# Reading a nanobody interface on a bacterial cupin

## The starting design and how it sits

The target is a cupin from the Terrabacteria group, and the binder is a nanobody of 124 residues. Every structure and outcome below is computed, not measured, so real experiments could tell a different story. Residue numbers simply count along each chain as shown, without an antibody numbering scheme.

Target sequence: MAGIESRNFDSPDETRTPDKTKVDVVRMGGTTVGRFAFEPGWKWSECVKPVAGTDSCQARHVGVVSSGRLAISHDDGTELEIGPGEAYIIEPGHDAWVVGDDGFVGYEFESPSAEMYAKPS

Starting binder sequence: QVQLVESGGGLVQPGGSLRLSCAASGFISGVGILAWFRQAPGKEREGVSWLSLGIGFQTYVDSVKDRFTISRHNANNTVYLQMNMLKPEDTAIYYCAASRRWLGEPEPDEADYWGQGTQVTVSS

Predicted starting complex, target first:
């Protein structure tokens, strides 16, 4: 395995286009990165909930905002709006929606835990 | 902790249909993917279909595309795999899986919870 890997999101491993959404996914070893583009009017409870079937989004998100703004409402009653240059963690149990007319672009990251890499073979 | 129990396997003739069910006991915070895998005799376990709960899409391996449908019913916390136009090559143990990951296609080593499996046999 090379000590440096890079990927271009214009040549992704996967592209998904659910309602008002484009997700481009790249894999680099055990790390997965998604570029998310949401159209204006995107809202998880309207665009995703009918397919996912949960009362709220149960995924945990770690990411950064590239452009646009996203409002988040957590089931614990907290609310936050995030915008360009901000890093975020969104814990399970939330709804989210694009604010304004410019859409939203963000990048989200998933890596194996350090415990998985440290396990002897 | 998520516990997964599959049902609905059995013996079916080629061209037939089966619907597999996977009941999840207590939907656990942090699950982002529900998936079906299968393992044919003498082969590695392979992905069949998955449902992303984070962005709401359904994905299928090419060999089952247009024949299999993954779905989930919120009221009973159950994920289904509707299998139509079954072929002898679909014979395998089918496993329900759940992952705390939600991006991209899940690999077997990325699943956090597994069911016990249900046998599907397609033979003439």
């Amino acid at each position: 395995m090379a000590g440096i890997e890079s990927r271009n999101f214009d040549s992704p491993d996967e592209t998904r286009t659910p309602d008002k959404t484009k997700v481009d996914v790249v894999r680099m070893g055990g790390t997965t990165v998604g570029r998310f583009a949401f159209e204006p009017g995107w809202k998880w409870s309207e665009c995703v909930k009918p397919v996912a079937g949960t009362d709220s989004c149960q995924a945990r998100h770690v990411g950064v905002v590239s452009s646009g703004r996203l409002a988040i409402s957590h089931d614990d009653g907290t609310e936050l709006e995030i915008g360009p240059g901000e890093a975020y963690i969104i814990e399970p149990g939330h709804d989210a929606w694009v604010v304004g007319d410019d859409g939203f672009v963000g990048y989200e990251f998933e890596s194996p835990s350090a415990e998985m890499y440290a396990k002897p073979s | 902790q998520v516990q997964l129990v599959e049902s609905g396997g059995g013996l079916v003739q080629p061209g037939g249909s089966l619907r597999l069910s996977c009941a999840a006991s207590g939907f656990i915070s942090g699950v982002g993917i529900l998936a079906w895998f299968r393992q044919a005799p003498g082969k590695e376990r392979e992905g069949v279909s998955w449902l992303s709960l984070g962005i709401g899409f359904q994905t299928y391996v090419d060999s089952v595309k247009d024949r299999f449908t993954i779905s989930r019913h919120n009221a009973n916390n159950t994920v289904y795999l509707q299998m139509n136009m079954l072929k002898p090559e679909d014979t395998a143990i089918y496993y329900c899986a759940a992952s705390r990951r939600w991006l991209g296609e899940p690999e077997p080593d990325e699943a956090d919870y597994w069911g016990q499996g249900t046998q599907v046999t397609v033979s003439s």

Three binder loops and part of the framework meet the target. In CDR1, G30 shares a backbone-to-backbone hydrogen bond with the target's Q58. In CDR2, I55 sits against the target's P18, V23 and F36, while L53 covers A52 and F57 lies along R16. Framework residues R72 and N74 reach the backbone around the target's A52 and G53. CDR3 supplies the rest: W102 and L103 lie over a strand surface that includes the target's F36 and E108, the backbone of E105 bonds to the target's E14 and R27, and the binder's E110 forms a salt bridge with the target's R27.

This is the first working design. Each variant is compared with the working design of its moment, and replaces it only if predicted to be better.

## CDR2 and the middle of CDR3

Rate L51→A, L53→Y and L103→I, made together: do they help, hurt, or leave binding unchanged?

They hurt, and by a large margin in the prediction. The working design stays as it was. Before the change, L51 lies lightly against the target's V51, L53 covers A52, and L103 nestles among T32, F36, E108 and E110, with its backbone bonded to E110. The model offers no dependable placement for the variant, so there are no new contacts to weigh. The contacts cannot say which of the three replacements matters most.

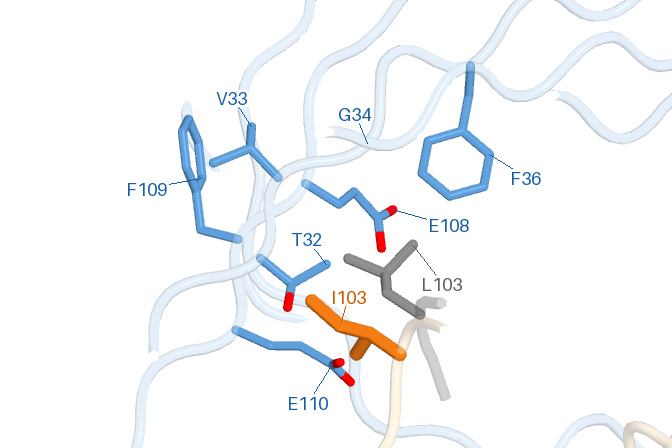
Close-up of L103→I, with the variant laid onto the earlier design's pose: old side chain gray, new one orange, and target residues T32, V33, G34, F36, E108, F109 and E110 blue. Dashes in these pictures mark polar contacts in a single prediction; the description keeps to bonds found in a majority of the models.

## Along CDR3

Does the variant with V31→I, W102→Y and E105→D hold on to the target more tightly?

Seemingly yes; the model predicts a plain improvement, and all three replacements carry forward. I31, in CDR1, keeps the light touch on the target's Q58 and A59 that V31 had. Y102 still lies against F36, A59 and H61, but trades W102's bond to the backbone of R60 for one to E108. D105 loses the backbone bonds to E14 and R27 and gains a salt bridge with R16, though it remains an acid near the acidic E14. Elsewhere, the binder's I28 now meets T54 and Q58. One possible reason for the gain is that a smaller, more polar side chain suits position 102, but the three changes are not separated.

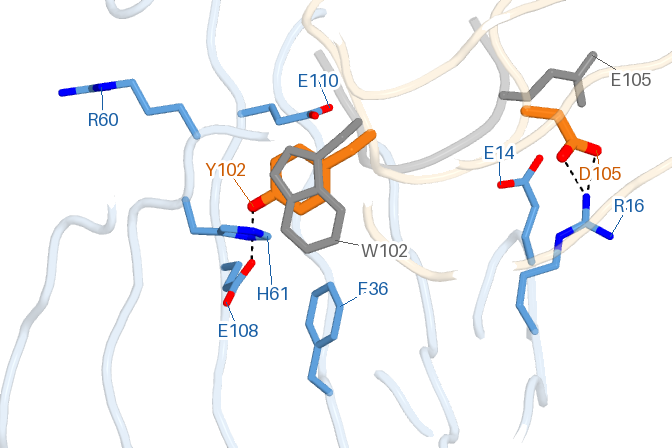
Close-up of W102→Y and E105→D, with target residues E14, R16, F36, R60, H61, E108 and E110.

How does the variant with Y102→S and D105→L compare with the working design?

It probably outperforms it, again by a plain margin, and becomes the new working design. S102 gives up the ring's contacts with the target's F36, A59 and H61 and the bond to E108. It keeps its backbone bond to E110 and adds a side-chain bond to that same residue. L105 gives up the salt bridge with R16, yet lies against both E14 and R16, and its backbone bonds to E14 and R27 return. Removing a negative charge from beside the target's E14 may be part of the benefit, though the two replacements arrive together.

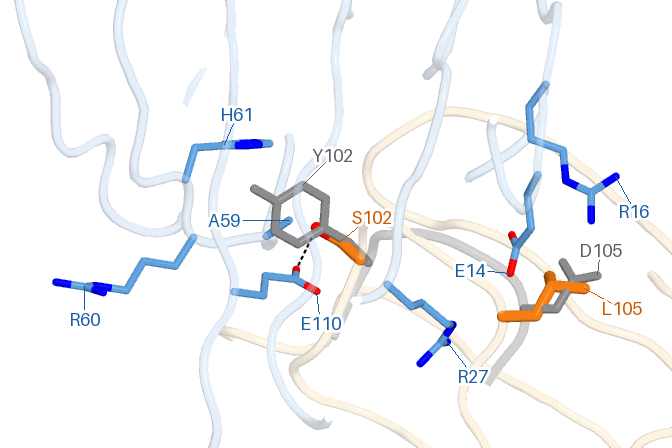
Close-up of Y102→S and D105→L, with target residues E14, R16, R27, A59, R60, H61 and E110.

Does L103→M make the association between binder and target less stable?

No, it is predicted to become more stable, by a plain margin, and M103 is carried forward. The replacement stands alone, so the gain belongs to it. M103 stays against the target's T32, V33, G34, F36, E108 and E110, but L103's contact with F109 and its backbone bond to E110 are no longer seen. The binder's T59 also loses its contact with R16. The list of contacts shrinks, so it does not explain the improvement; what it does show is that one hydrophobic side chain has taken over from another.

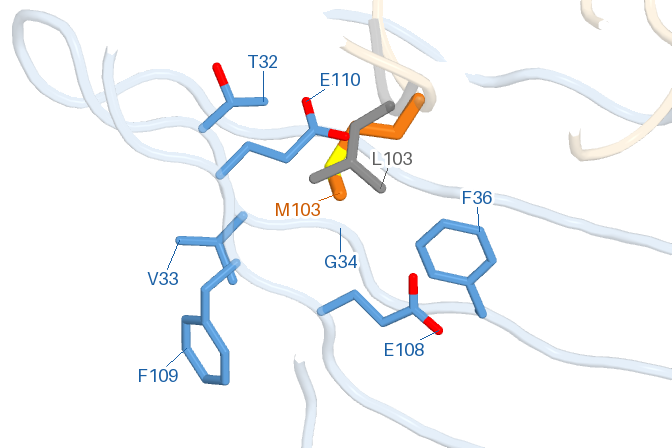
Close-up of L103→M, with target residues T32, V33, G34, F36, E108, F109 and E110.

## CDR2 and the loops beside it

Rate L53→Y on its own: does it help, hurt, or make no difference?

It hurts, by a plain margin in the prediction, so L53 stays. The tyrosine keeps the leucine's contact with the target's A52 and extends it to T54. Meanwhile the binder's R72 loses its bond to the backbone of A52. The wider contact may not repay that lost bond.

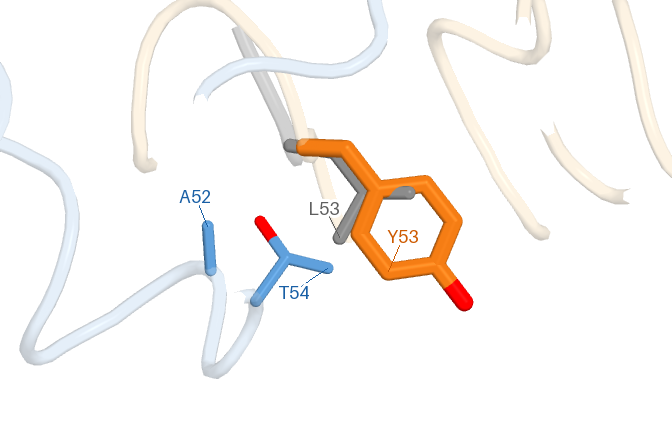
Close-up of L53→Y, with target residues A52 and T54.

Does the variant with S29→L and G56→S grip the target more tightly?

Seemingly not; its predicted grip loosens greatly, and the working design is kept. In CDR1, S29 only skims the target's Q58 and P92, whereas L29 settles against P92. In CDR2, G56 lies lightly near P18, V48 and V51; S56 presses on all three and bonds to the backbone of C47. Yet I28 loses Q58, I55 loses P18, and R72 loses the backbone of A52. A side chain where glycine had none may crowd its neighbors, although the pair cannot be untangled.

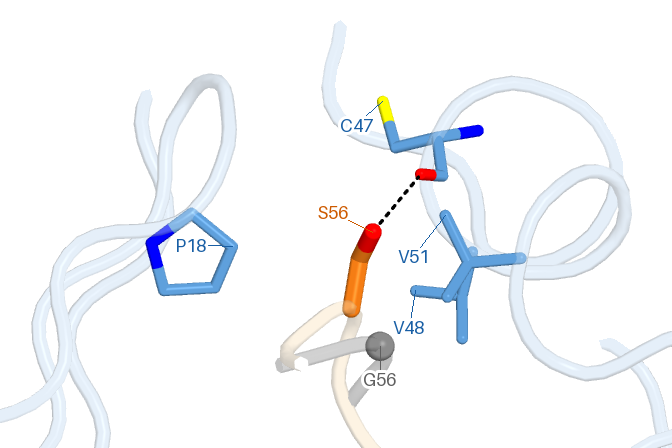
Close-up of G56→S, with target residues P18, C47, V48 and V51.

How does G104→E, in CDR3, measure up against the working design?

It probably underperforms by a wide margin, so G104 remains. The glycine makes only light contact with the target's E14, V25 and R27. E104 does much more locally, with a salt bridge to R27 and a hydrogen bond to T32. But L105 next door loses its backbone bond to E14, and I55 loses V23. Putting a large side chain in place of glycine may disturb the loop more than the new salt bridge repays.

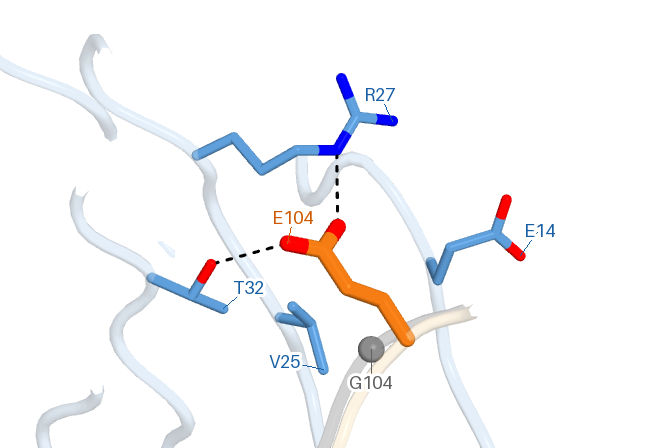
Close-up of G104→E, with target residues E14, V25, R27 and T32.

Do F57→L and R100→V together make the association less stable?

Yes, much less stable according to the model, and neither is kept. L57 still lies against the target's R16, as F57 did. R100, early in CDR3, grazes the target's E110, and V100 has no steady contact at all. L105 also loses its contacts with E14 and R16, and R72 its bond to the backbone of A52. Removing a positive charge near the acidic E110 may contribute, but the effect of F57→L is not isolated.

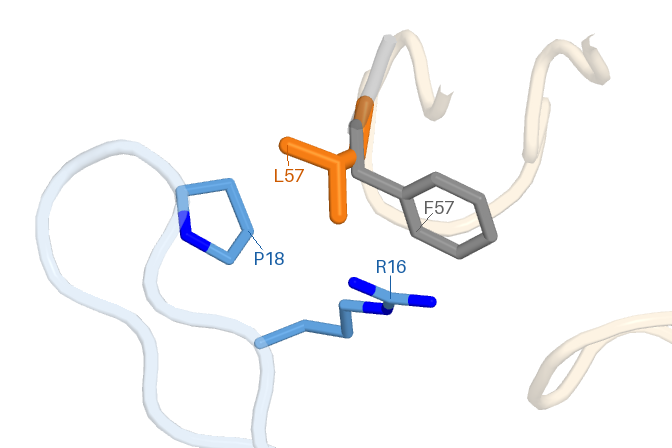
Close-up of F57→L, with target residues R16 and P18.

Rate G56→Y with S102→N: helpful, harmful, or neutral?

Harmful, and strongly so in the prediction; the working design is unchanged. Y56 lies against the target's V51 and A52. N102 keeps the backbone bond to E110, but its side chain bonds to the backbone of R60 where S102's bonds to E110. Around them, I28 loses Q58, L53 loses A52, and the binder's Q58 loses V51. The bulky ring at position 56 may push these neighbors off their contacts, but the share owed to N102 is unknown.

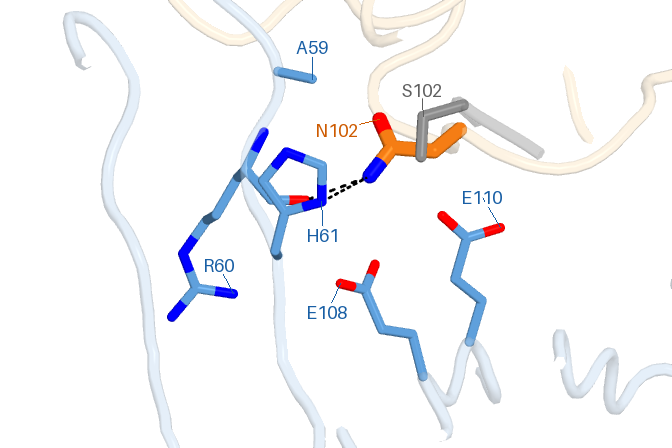
Close-up of S102→N, with target residues A59, R60, H61, E108 and E110.

Does the I55→Y variant hold on more tightly?

Seemingly not; its grip is predicted to loosen greatly, and I55 stays. The isoleucine sits against the target's P18, V23 and F36. Y55 keeps F36 and gains H61, with hydrogen bonds to H61 and E108, but leaves P18 and V23. L105 loses E14 and R16 as well. A larger, more polar side chain probably suits this largely hydrophobic spot less well.

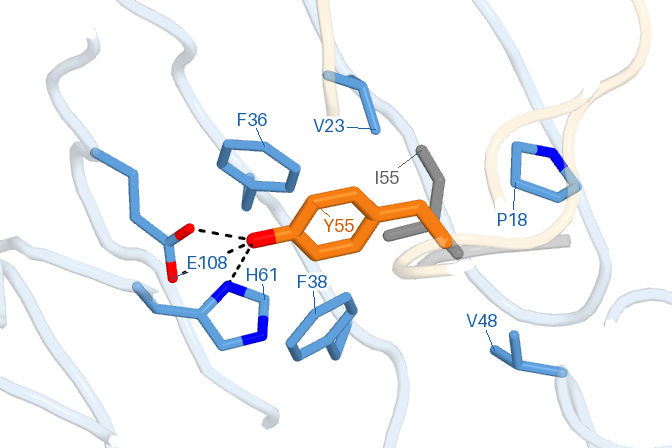
Close-up of I55→Y, with target residues P18, V23, F36, F38, V48, H61 and E108.

## CDR1 and the two ends of CDR3

How does S29→F, a single replacement in CDR1, compare with the working design?

It probably underperforms, and by a lot, so S29 is retained. The serine only brushes the target's Q58 and P92. With phenylalanine there, the model finds no placement it can trust, so contacts give no explanation. The large aromatic ring may simply be too bulky for this spot.

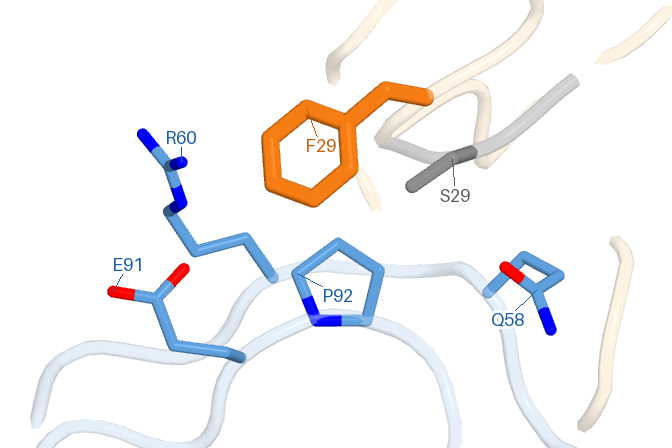
Close-up of S29→F, with the variant laid onto the earlier design's pose and target residues Q58, R60, E91 and P92.

Do G30→M, G32→L and R100→F make the association less stable?

Yes, far less stable by prediction, and the working design stands. G30 holds the backbone-to-backbone bond with the target's Q58, G32 lies lightly by A59, and R100 lies lightly by E110. Again the modelled variant has no reliable position on the target, so the fate of these contacts cannot be read. Two glycines gain bulky side chains and an arginine loses its charge, any of which could be costly.

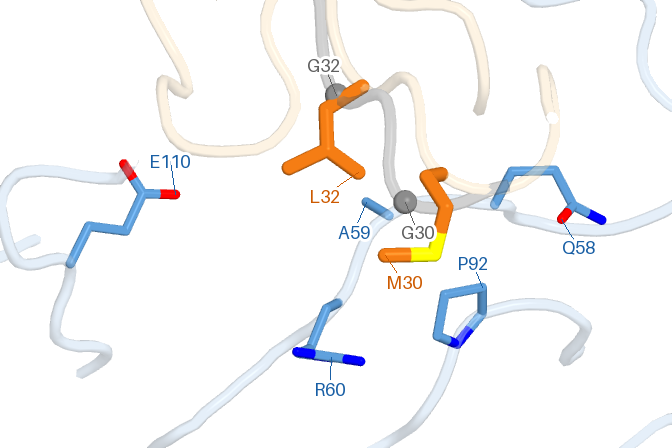
Close-up of G30→M and G32→L, with the variant laid onto the earlier design's pose and target residues Q58, A59, R60, P92 and E110.

Rate S102→W with L105→D: do they help, hurt, or do nothing?

They hurt badly, the model predicts, and S102 and L105 stay. W102 regains broad contact with the target's F36, A59, H61 and E108 while still bonding to E110. D105 forms a salt bridge with R16 and keeps its backbone bonds to E14 and R27. However, M103 loses V33 and G34, and R72 loses the backbone of A52. The acid at 105 again sits beside the acidic E14, a likely source of repulsion, though the tryptophan may share the blame.

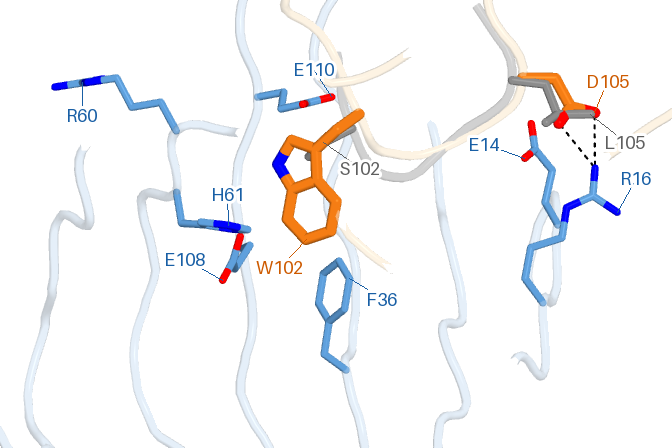
Close-up of S102→W and L105→D, with target residues E14, R16, F36, R60, H61, E108 and E110.

Does the variant with G30→N and R100→F keep a tighter hold?

Seemingly not; its hold is predicted to be far looser, and neither replacement is adopted. N30 loses the backbone bond to the target's Q58 and only skims P92. F100 moves to K119. I28 also loses Q58, and R101 loses its bond to the backbone of the target's G30. The lost backbone bond and the lost positive charge at 100 are both plausible causes.

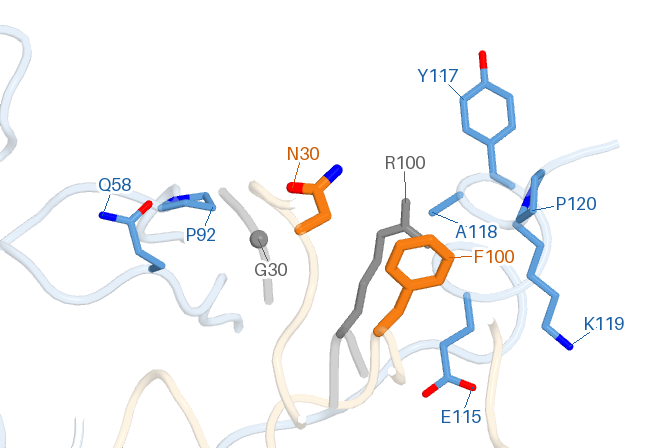
Close-up of R100→F and G30→N, with target residues Q58, P92, E115, Y117, A118, K119 and P120.

How does the variant with T59→D and E110→Y fare beside the working design?

It probably underperforms, by a plain margin, so T59 and E110 stay. D59 turns a light touch on the target's R16 into a salt bridge. Y110 gives up the salt bridge with R27 and rests on the target's G30 instead. I55 shifts from P18 to R16, and L105 loses its backbone bond to R27. Tyrosine carries no negative charge to pair with R27, which may outweigh the gain at 59.

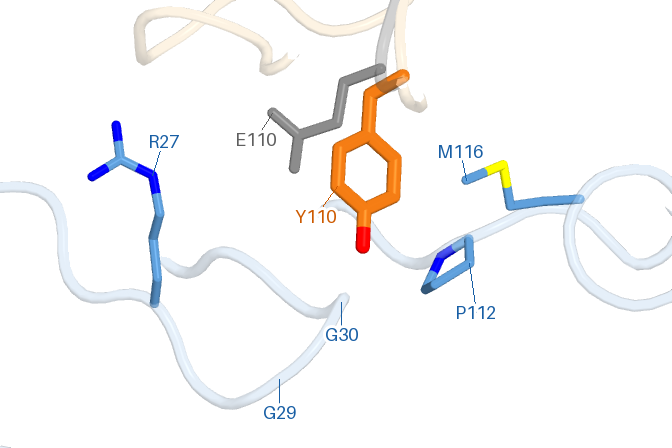
Close-up of E110→Y, with target residues R27, G29, G30, P112 and M116.

## The final design

The best design is the one carrying V31→I, W102→S, L103→M and E105→L. It is predicted to bind far better than the starting design.

Final binder sequence: QVQLVESGGGLVQPGGSLRLSCAASGFISGIGILAWFRQAPGKEREGVSWLSLGIGFQTYVDSVKDRFTISRHNANNTVYLQMNMLKPEDTAIYYCAASRRSMGLPEPDEADYWGQGTQVTVSS

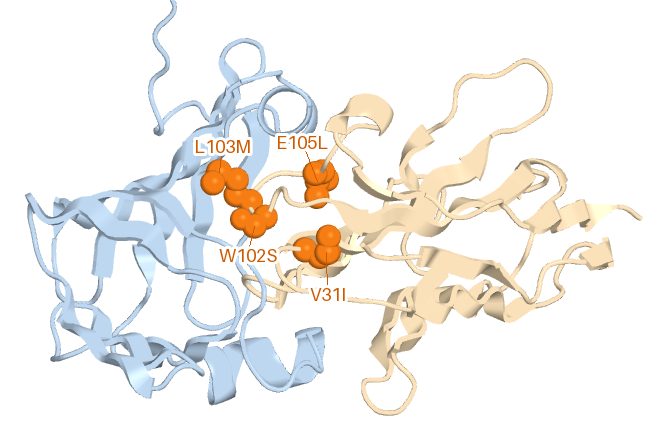
The whole final complex, with the target pale blue, the binder pale orange, and the side chains that differ from the start shown as orange spheres.

## What this target wants from a binder

The predictions favor a hydrophobic CDR2 surface: I55 against the target's P18, V23 and F36, and L53 over A52. Tyrosine does worse at either position when tried alone. In CDR3, they favor methionine at 103 over leucine. At 102, small, polar serine appears in the best design, and at 105 an uncharged leucine beside the target's E14 and R16, but those two were never tested apart.

Charge deserves care. An acid at binder position 110 can pair with the target's R27, and an arginine at 100 may suit the nearby E110, though every test of either came with other changes. An acid at 105 sits close to E14, and new salt bridges at 104 or 59 did not rescue their variants.

Finally, the predictions favor leaving the small residues small. Glutamate at G104 and phenylalanine at S29 are each costly alone. Larger side chains at G30 and G56 appear only in losing combinations, so caution there is sensible but less certain. A new contact is worth little if its neighbors lose theirs.